User: The target is a Cupin type-2 domain-containing protein from Actinomycetes.

Target sequence: MHAFSWTPDDMVFEAEYNVAGRRLFPWPGVPEPFWGGAWVSVPEGETSTSHNHDENEMFFIFEGTGVMRIGDEERRVSKGDTIFITPFKDHTLTNDTDKPLIFLTIWWGGAEAEAKRAAAEEASA

Starting minibinder sequence: HSEEERRQEQIEILRELLEQFMEAHRQGDHDAMMEVLAEFFNELFRMDLSDETIMQVINHLFQLMLNGEMTEEDVEEILEMVQ

A model of the two together, with the target as the first chain:
Amino acid sequence: MHAFSWTPDDMVFEAEYNVAGRRLFPWPGVPEPFWGGAWVSVPEGETSTSHNHDENEMFFIFEGTGVMRIGDEERRVSKGDTIFITPFKDHTLTNDTDKPLIFLTIWWGGAEAEAKRAAAEEASA
Amino acid sequence: HSEEERRQEQIEILRELLEQFMEAHRQGDHDAMMEVLAEFFNELFRMDLSDETIMQVINHLFQLMLNGEMTEEDVEEILEMVQ
């Protein structure tokens, strides 16, 4: 069994992203899989750094509520919400409350997945 | 329409999702695996479970995803956690 539990005290502030987090990998004794992940907390009153990437990403809101922005779209999110972020979309999550906002993020794919999709589209043309 | 009947229906939905996950894994279809995972979490959060139970299921599921193979015994173990 390869397991660990996160707690707020296990999270490390990542200034580049303006959030505290606990990355799942490297995980001792576990080969890195095709996906990456992290538990993340957005500090009270803060907004995560806007960025994008070539990977698919999903947020699973575990605790709290806040405002998710993806491109020009904006929505309030709360515990139990799942948010898909498609490649190259700028995104932020704002904790506009005085309580913890905690989510699990998982990312996968990227340049290889894009190349595979493009090849399939050419084949059917 | 007892609470037991509703819980059993939810468990069968989760079972079907885990079976779809196993099939996507056998096919090496990572996008399908992640889409099914998202549906599984969405249904899991709807079940009115304690945060502790939800975390146990998520951590157990991650262990199975890391091995890349999931058996019927693994499915039943996960489903037992939510009963």
């Amino acid at each position: 069994m390869h397991a660990f539990s996160w707690t707020p005290d296990d999270m490390v502030f990542e200034a580049e992203y303006n959030v505290a987090g606990r990355r799942l990998f490297p995980w001792p004794g576990v080969p890195e899989p095709f996906w990456g992940g992290a538990w993340v907390s957005v500090p009270e009153g803060e907004t995560s750094t806007s960025h994008n990437h070539d990977e698919n990403e999903m947020f699973f809101i575990f605790e709290g509520t806040g405002v998710m922005r993806i491109g020009d779209e904006e929505r309030r999110v709360s515990k139990g919400d799942t948010i898909f972020i498609t490649p190259f979309k700028d995104h932020t999550l704002t904790n506009d409350t005085d309580k913890p906002l905690i989510f699990l993020t998982i990312w996968w794919g990227g340049a290889e997945a894009e190349a595979k999709r493009a090849a399939a589209e050419e084949a059917s043309a | 329409h007892s609470e037991e009947e509703r819980r059993q229906e939810q468990i069968e939905i989760l079972r079907e999702l885990l079976e779809q996950f196993m099939e996507a894994h056998r096919q090496g279809d990572h996008d399908a695996m992640m889409e099914v995972l998202a549906e599984f979490f969405n249904e899991l959060f709807r079940m009115d479970l304690s945060d502790e139970t939800i975390m146990q299921v998520i951590n157990h599921l991650f262990q199975l995803m890391l091995n890349g193979e999931m058996t019927e015994e693994d499915v039943e173990e996960i489903l037992e956690m939510v009963q």

Reply: All structures and binding changes here are computed, not measured.

User: In the first trial, is predicted binding up, down or flat after Ala38Met, Phe41Ser and Phe45Tyr?

Reply: Far down, with no reliable pose, so the starting design remains the incumbent. These helix 2 residues originally rest on the target: Ala38 on Phe84, Phe41 on Phe60 and Leu104, and Phe45 on Phe60, Phe62 and Gly80. Serine may leave a gap while the larger replacements crowd the surface, but their effects cannot be separated.

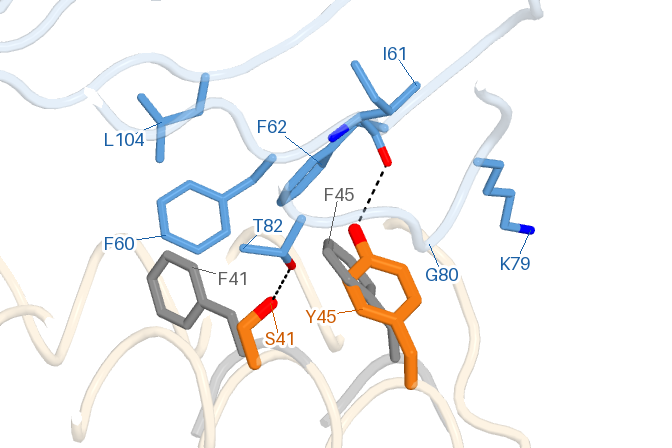
Phe45Tyr and Phe41Ser near target Phe60, Phe62 and Leu104, with old side chains gray, new ones orange and target residues blue. Here and below, any dashes link polar atoms that lie close in one sampled model; only those that persist from model to model count as bonds in the text.

User: Evaluate Leu37Phe, Ala38Leu and Leu66Ile: a better, worse or equivalent predicted binder?

Reply: Worse, so they are dropped. In the incumbent, Leu37 grazes target Ile106, Ala38 meets target Phe84, and Leu66 in helix 3 lies against target Phe25, Trp27, Val30 and Pro33. The variant's placement is uncertain, though extra bulk on helix 2 could be responsible.

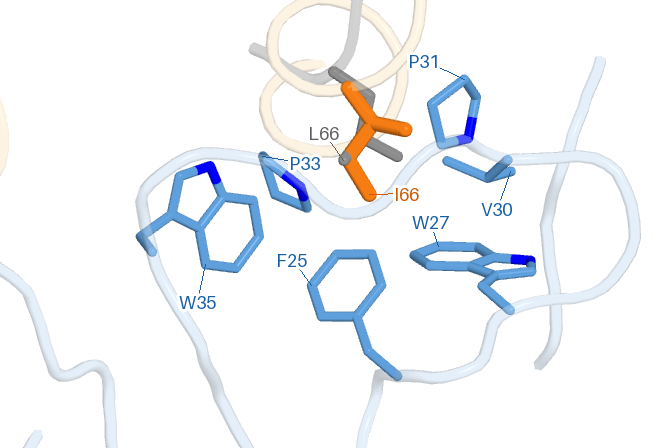
Leu66Ile, overlaid on the earlier pose, near target Phe25, Trp27, Val30 and Pro33.

User: Does Glu35Arg make for a better or a worse binder?

Reply: Neither; predicted binding stays comparable, and the incumbent stands. Glu35 in helix 2 has no stable contact, and arginine only brushes target Phe84. Binder Phe45 and Phe62 also reach target Ile61 and Trp27 respectively, without evident benefit. Charge seems unimportant here.

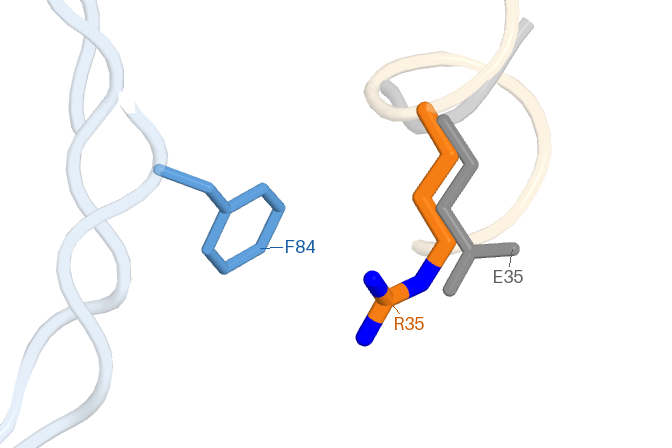
Glu35Arg beside target Phe84.

User: Would you expect Phe45Asp with Asp51Phe to destabilise the complex?

Reply: Yes, it is predicted to be less stable, and both are discarded. No dependable pose emerges. Phe45Asp puts a charge where a ring covered target Phe60 and Phe62, while Asp51Phe in helix 3 removes a salt bridge to target Lys79. Either could be costly.

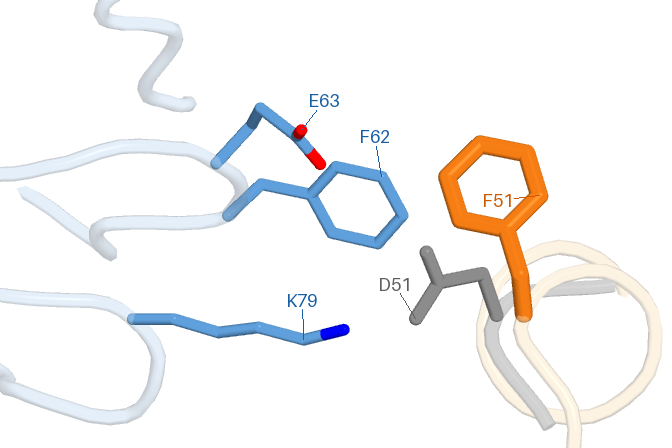
Asp51Phe, overlaid on the earlier pose, near target Phe62, Glu63 and Lys79.

User: Do Asp31Glu and Asn59Asp strengthen the binder's hold?

Reply: No, predicted binding weakens, so neither is kept. Asp31 in helix 2 hydrogen-bonds to target Trp108, and Asn59 in helix 3 skims target Phe4. The new contacts are unclear, but a longer acid might misalign that bond, or the added charge might lack a partner.

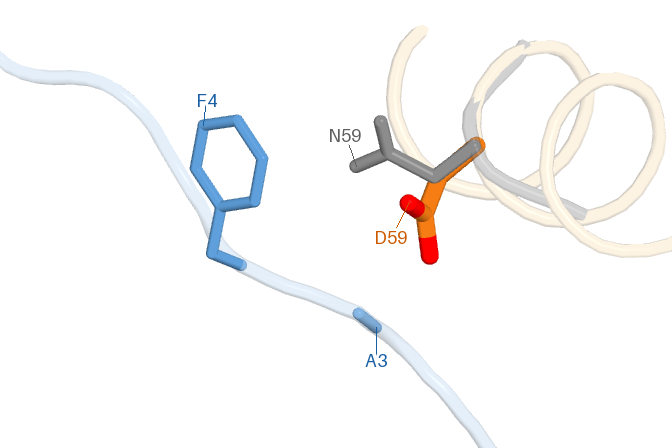
Asn59Asp, overlaid on the earlier pose, near target Ala3 and Phe4.

User: Is predicted binding up, down or flat after Glu35Leu?

Reply: Flat, leaving the incumbent in place. Neither side chain touches the target consistently. With acidic, basic and hydrophobic residues faring alike, binder position 35 appears to lie outside the working interface.

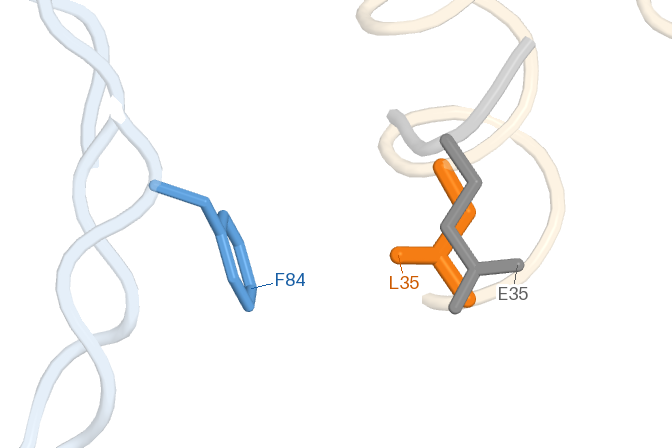
Glu35Leu near target Phe84.

User: Evaluate Leu66Ile alone: better, worse or equivalent?

Reply: A better predicted binder, and the new incumbent. Isoleucine keeps leucine's contacts with target Phe25, Trp27 and Val30 but leaves Pro33. Its branching nearer the backbone may suit these hydrophobic loops, though the contacts alone don't explain the gain. The second trial's loss thus probably involves Leu37Phe or Ala38Leu.

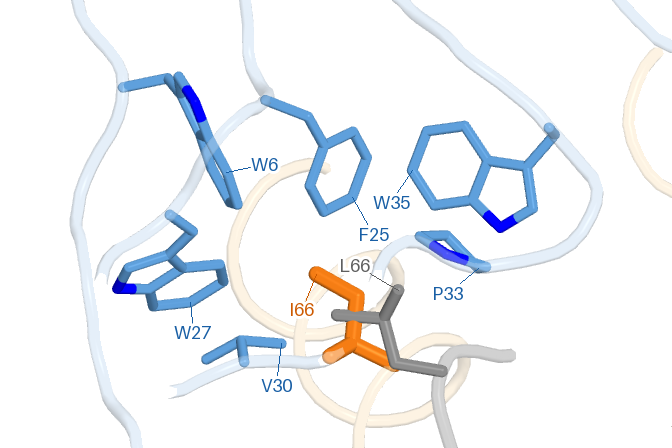
Leu66Ile among target Phe25, Trp27, Val30 and Pro33.

User: Would Asn67Leu turn this into a better or a worse binder?

Reply: Neither; the prediction is comparable, so Asn67 stays. This helix 3 residue only grazes target His2, and leucine finds no lasting partner. Added hydrophobicity presumably achieves little without a surface to cover.

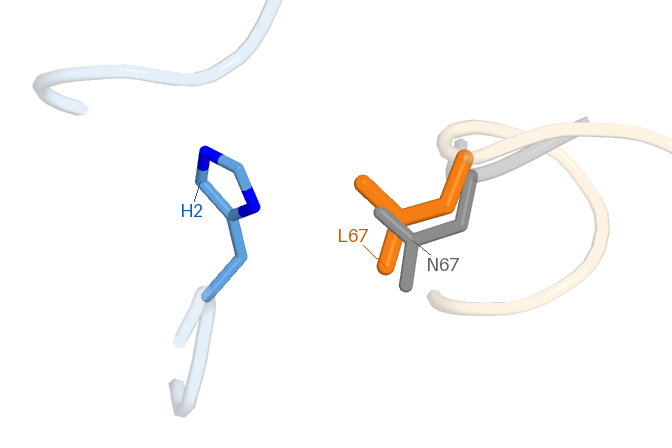
Asn67Leu near target His2.

User: Would you expect Phe41Met, Phe45Leu and Ile78Thr to destabilise the complex?

Reply: No, they are predicted to stabilise it, and all join the incumbent. Met41 retains target Phe60 but gives up Leu104, while Leu45 preserves the contacts with target Phe62 and Gly80. Position 78 in helix 4 stays clear of the target. Binder Leu37 now reaches target Phe60, and binder Asn42 hydrogen-bonds to the backbone of target Gly80. Slimmer hydrophobic side chains may seat helix 2 better on the strands, although no mutation is isolated.

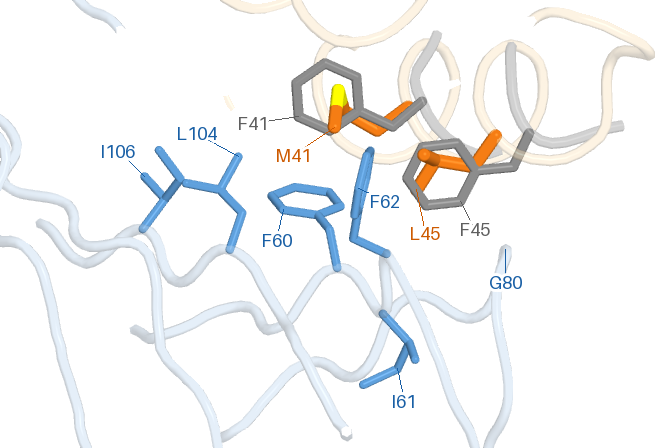
Phe45Leu and Phe41Met against target Phe60, Phe62 and Gly80.

User: Do Ile54Gln and Phe62Val strengthen the hold?

Reply: Yes, predicted binding strengthens, and both carry forward. In helix 3, position 54 trades packing on target Phe62 for a hydrogen bond to target Lys79. The binder's own Phe62 lay against target Leu24, Trp35 and Leu104, whereas valine just brushes the first two. Binder Ile58 gains target Phe62, binder Ile66 shifts from target Val30 to Trp35, and binder Asn59 loses a hydrogen bond to the target's Phe4 backbone. The new polar bond, the repacking or both may account for the improvement.

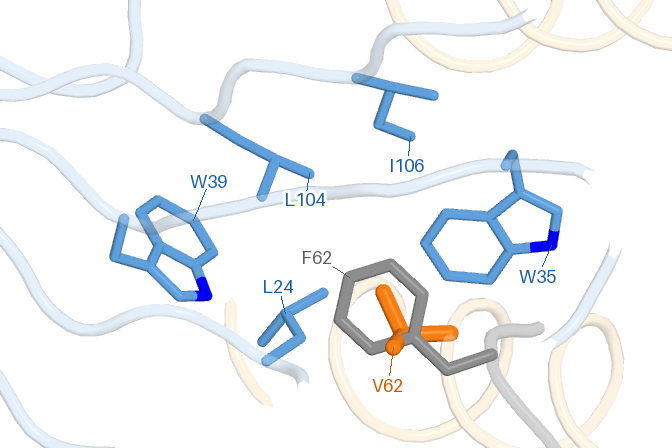
Phe62Val near target Leu24, Trp35 and Leu104.

User: Is predicted binding up, down or flat after Asp51Asn and Met65Arg?

Reply: Down, so the incumbent stands. Asn51 still touches target Phe62, but replaces the salt bridge with hydrogen bonds to target Glu63 and Lys79. Arg65 in helix 3 rests on target Trp35, as methionine does. Neutral bonds may be a poor substitute for the charge pair, or arginine may suit that hydrophobic spot less well.

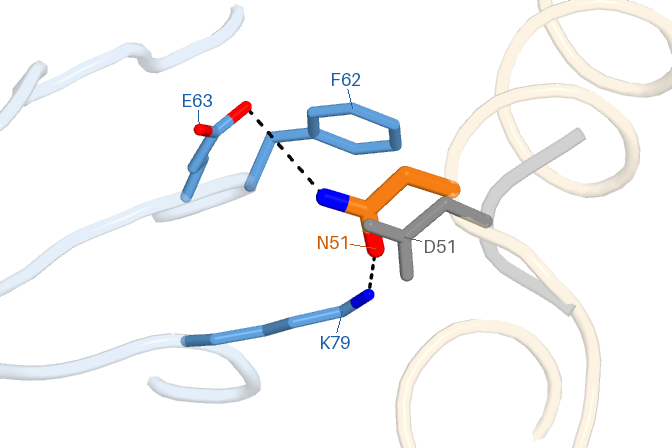
Asp51Asn beside target Phe62, Glu63 and Lys79.

User: Evaluate Leu37Tyr with Asn67Asp: better, worse or equivalent?

Reply: A much worse predicted binder, and both are dropped. Tyr37 adds target Ile106 to leucine's contact with Phe60, Asp67 grazes target His2, and further contacts form elsewhere. These gains don't explain the loss. Burying tyrosine's hydroxyl or adding an acid to an already acidic pair of proteins might.

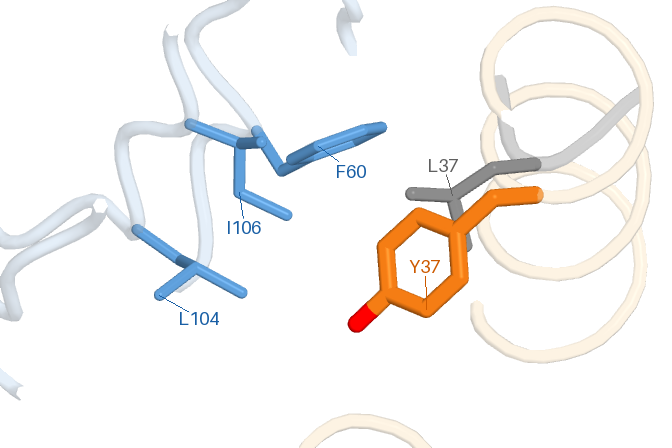
Leu37Tyr near target Phe60, Leu104 and Ile106.

User: Do Arg46Lys and Asp51Trp make a better or a worse binder?

Reply: Far worse in the prediction, so the incumbent is unchanged. Position 46 in helix 2 loses a faint contact with target Gly80. Trp51 touches target Trp6 as well as Phe62, but forfeits the salt bridge to Lys79. Phenylalanine, asparagine and tryptophan here all accompany losses, suggesting the charge matters, though each comes with another mutation.

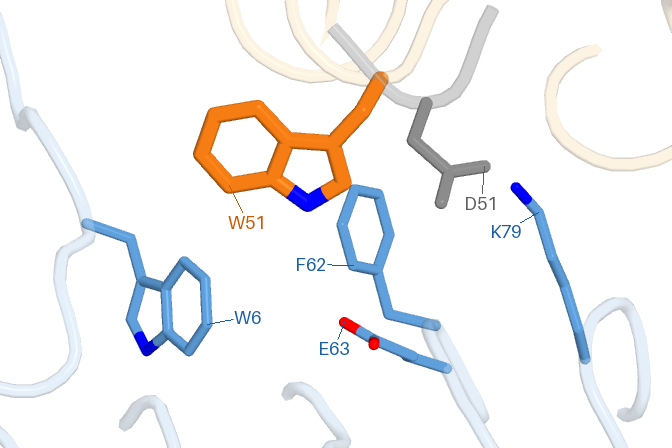
Asp51Trp among target Trp6, Phe62, Glu63 and Lys79.

User: Would you expect Met33Glu and Met55Phe to destabilise the complex?

Reply: Yes, predicted stability falls, and neither is retained. Glu33 in helix 2 still meets target Phe34, but sets a charge against its ring. Phe55 in helix 3 adds target Trp6 to methionine's contacts with Trp39 and Phe62, while binder Gln63 loses its hydrogen bond to the target's His2 backbone. The charge or the rigid ring could be the cause.

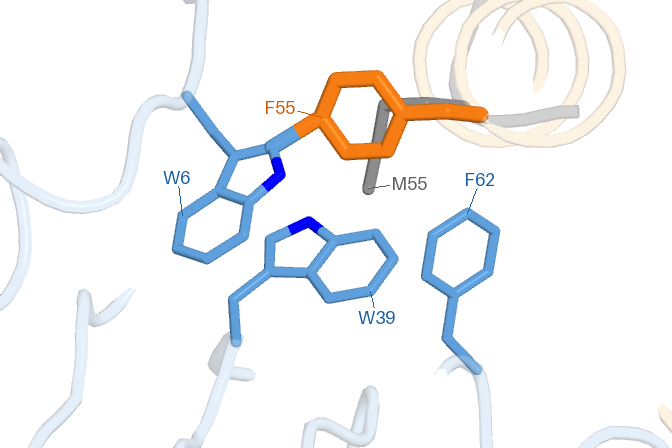
Met55Phe against target Trp6, Trp39 and Phe62.

User: Do His30Gln and Gln54Arg strengthen the hold?

Reply: No, predicted binding is much weaker, so both are discarded. Position 30 in helix 2 keeps target Phe34 but loses Arg117. Arg54 lies on target Phe62 and replaces glutamine's hydrogen bond to target Lys79 with a neighbouring positive charge. Repulsion is a plausible cause, though His30Gln may contribute.

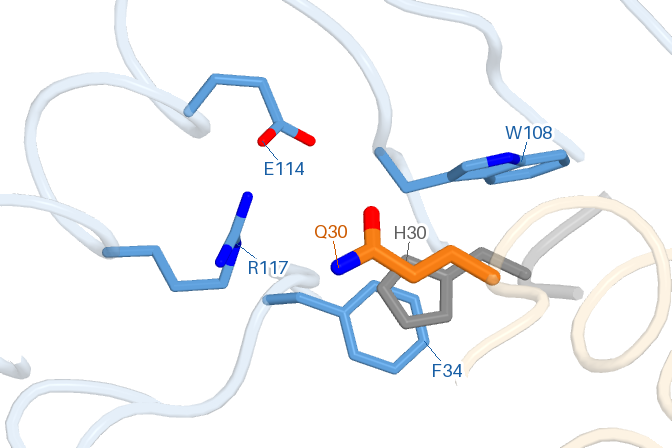
His30Gln near target Phe34 and Arg117.

User: Is predicted binding up, down or flat after Val62Leu and Glu80Arg?

Reply: Up, giving a new incumbent with both. Where valine only skims target Leu24 and Trp35, leucine settles against Trp35 and Leu104. It may fill the space without phenylalanine's bulk. Position 80 in helix 4 has no steady contact before or after, but its charge reversal could help indirectly.

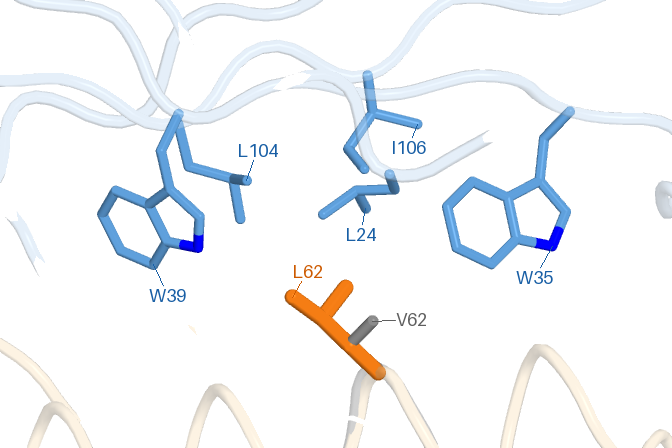
Val62Leu among target Leu24, Trp35 and Leu104.

User: Evaluate His30Tyr, Ile58Leu and Leu62Pro: better, worse or equivalent?

Reply: A far worse predicted binder, with no trustworthy pose, so none is kept. In the incumbent, His30 touches target Phe34, Ile58 covers target Trp39 and Phe62, and Leu62 meets target Trp35 and Leu104. Proline lacks the backbone hydrogen a helix needs and probably distorts helix 3, though the other mutations may share the blame.

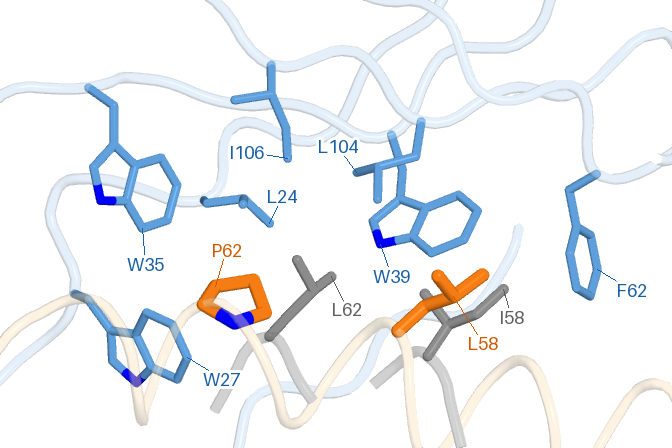
Leu62Pro and Ile58Leu near target Trp35, Trp39, Phe62 and Leu104.

User: Which design is best overall?

Reply: The incumbent from the sixteenth trial, carrying Phe41Met, Phe45Leu, Ile54Gln, Phe62Leu, Leu66Ile, Ile78Thr and Glu80Arg. It is predicted to bind far better than the starting design, with a confidently modelled interface.

Final sequence: HSEEERRQEQIEILRELLEQFMEAHRQGDHDAMMEVLAEFMNELLRMDLSDETQMQVINHLLQLMINGEMTEEDVEETLRMVQ

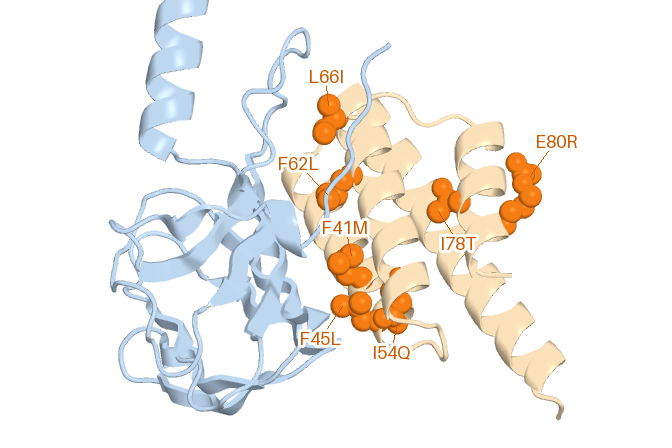
The whole final complex, with the target pale blue, the binder pale orange and side chains that differ from the start as orange spheres.

User: What does this target want from a binder?

Reply: The predictions favor medium-sized, non-aromatic hydrophobic side chains against its aromatic-rich surface. On binder helix 2, Leu37, Met41 and Leu45 cover target Phe60 and Phe62, with small Ala38 by target Met58. Binder Met34, never varied, spans target Phe34, Trp35, Met58, Ile106 and Trp108, and binder His30 and Met33 also meet Phe34. On helix 3, Met55 and Ile58 cover target Trp39 and Phe62, while Leu62, Met65 and Ile66 gather around target Trp35. Ile66, which also meets target Phe25 and Trp27, is the only gain shown by a lone mutation.

Around this core, the predictions favor matched polar partners: acidic Asp51 and neutral Gln54 for target Lys79, Asp31 for target Trp108, and Asn59 and Gln63 for the target's backbone at Trp6 and Phe4. Binder position 35 appears tolerant.

Judging from combined mutations, they disfavor rings at binder positions 37, 51 and 55, small polar or charged residues at 41 and 45, a positive charge beside target Lys79, and proline within helix 3.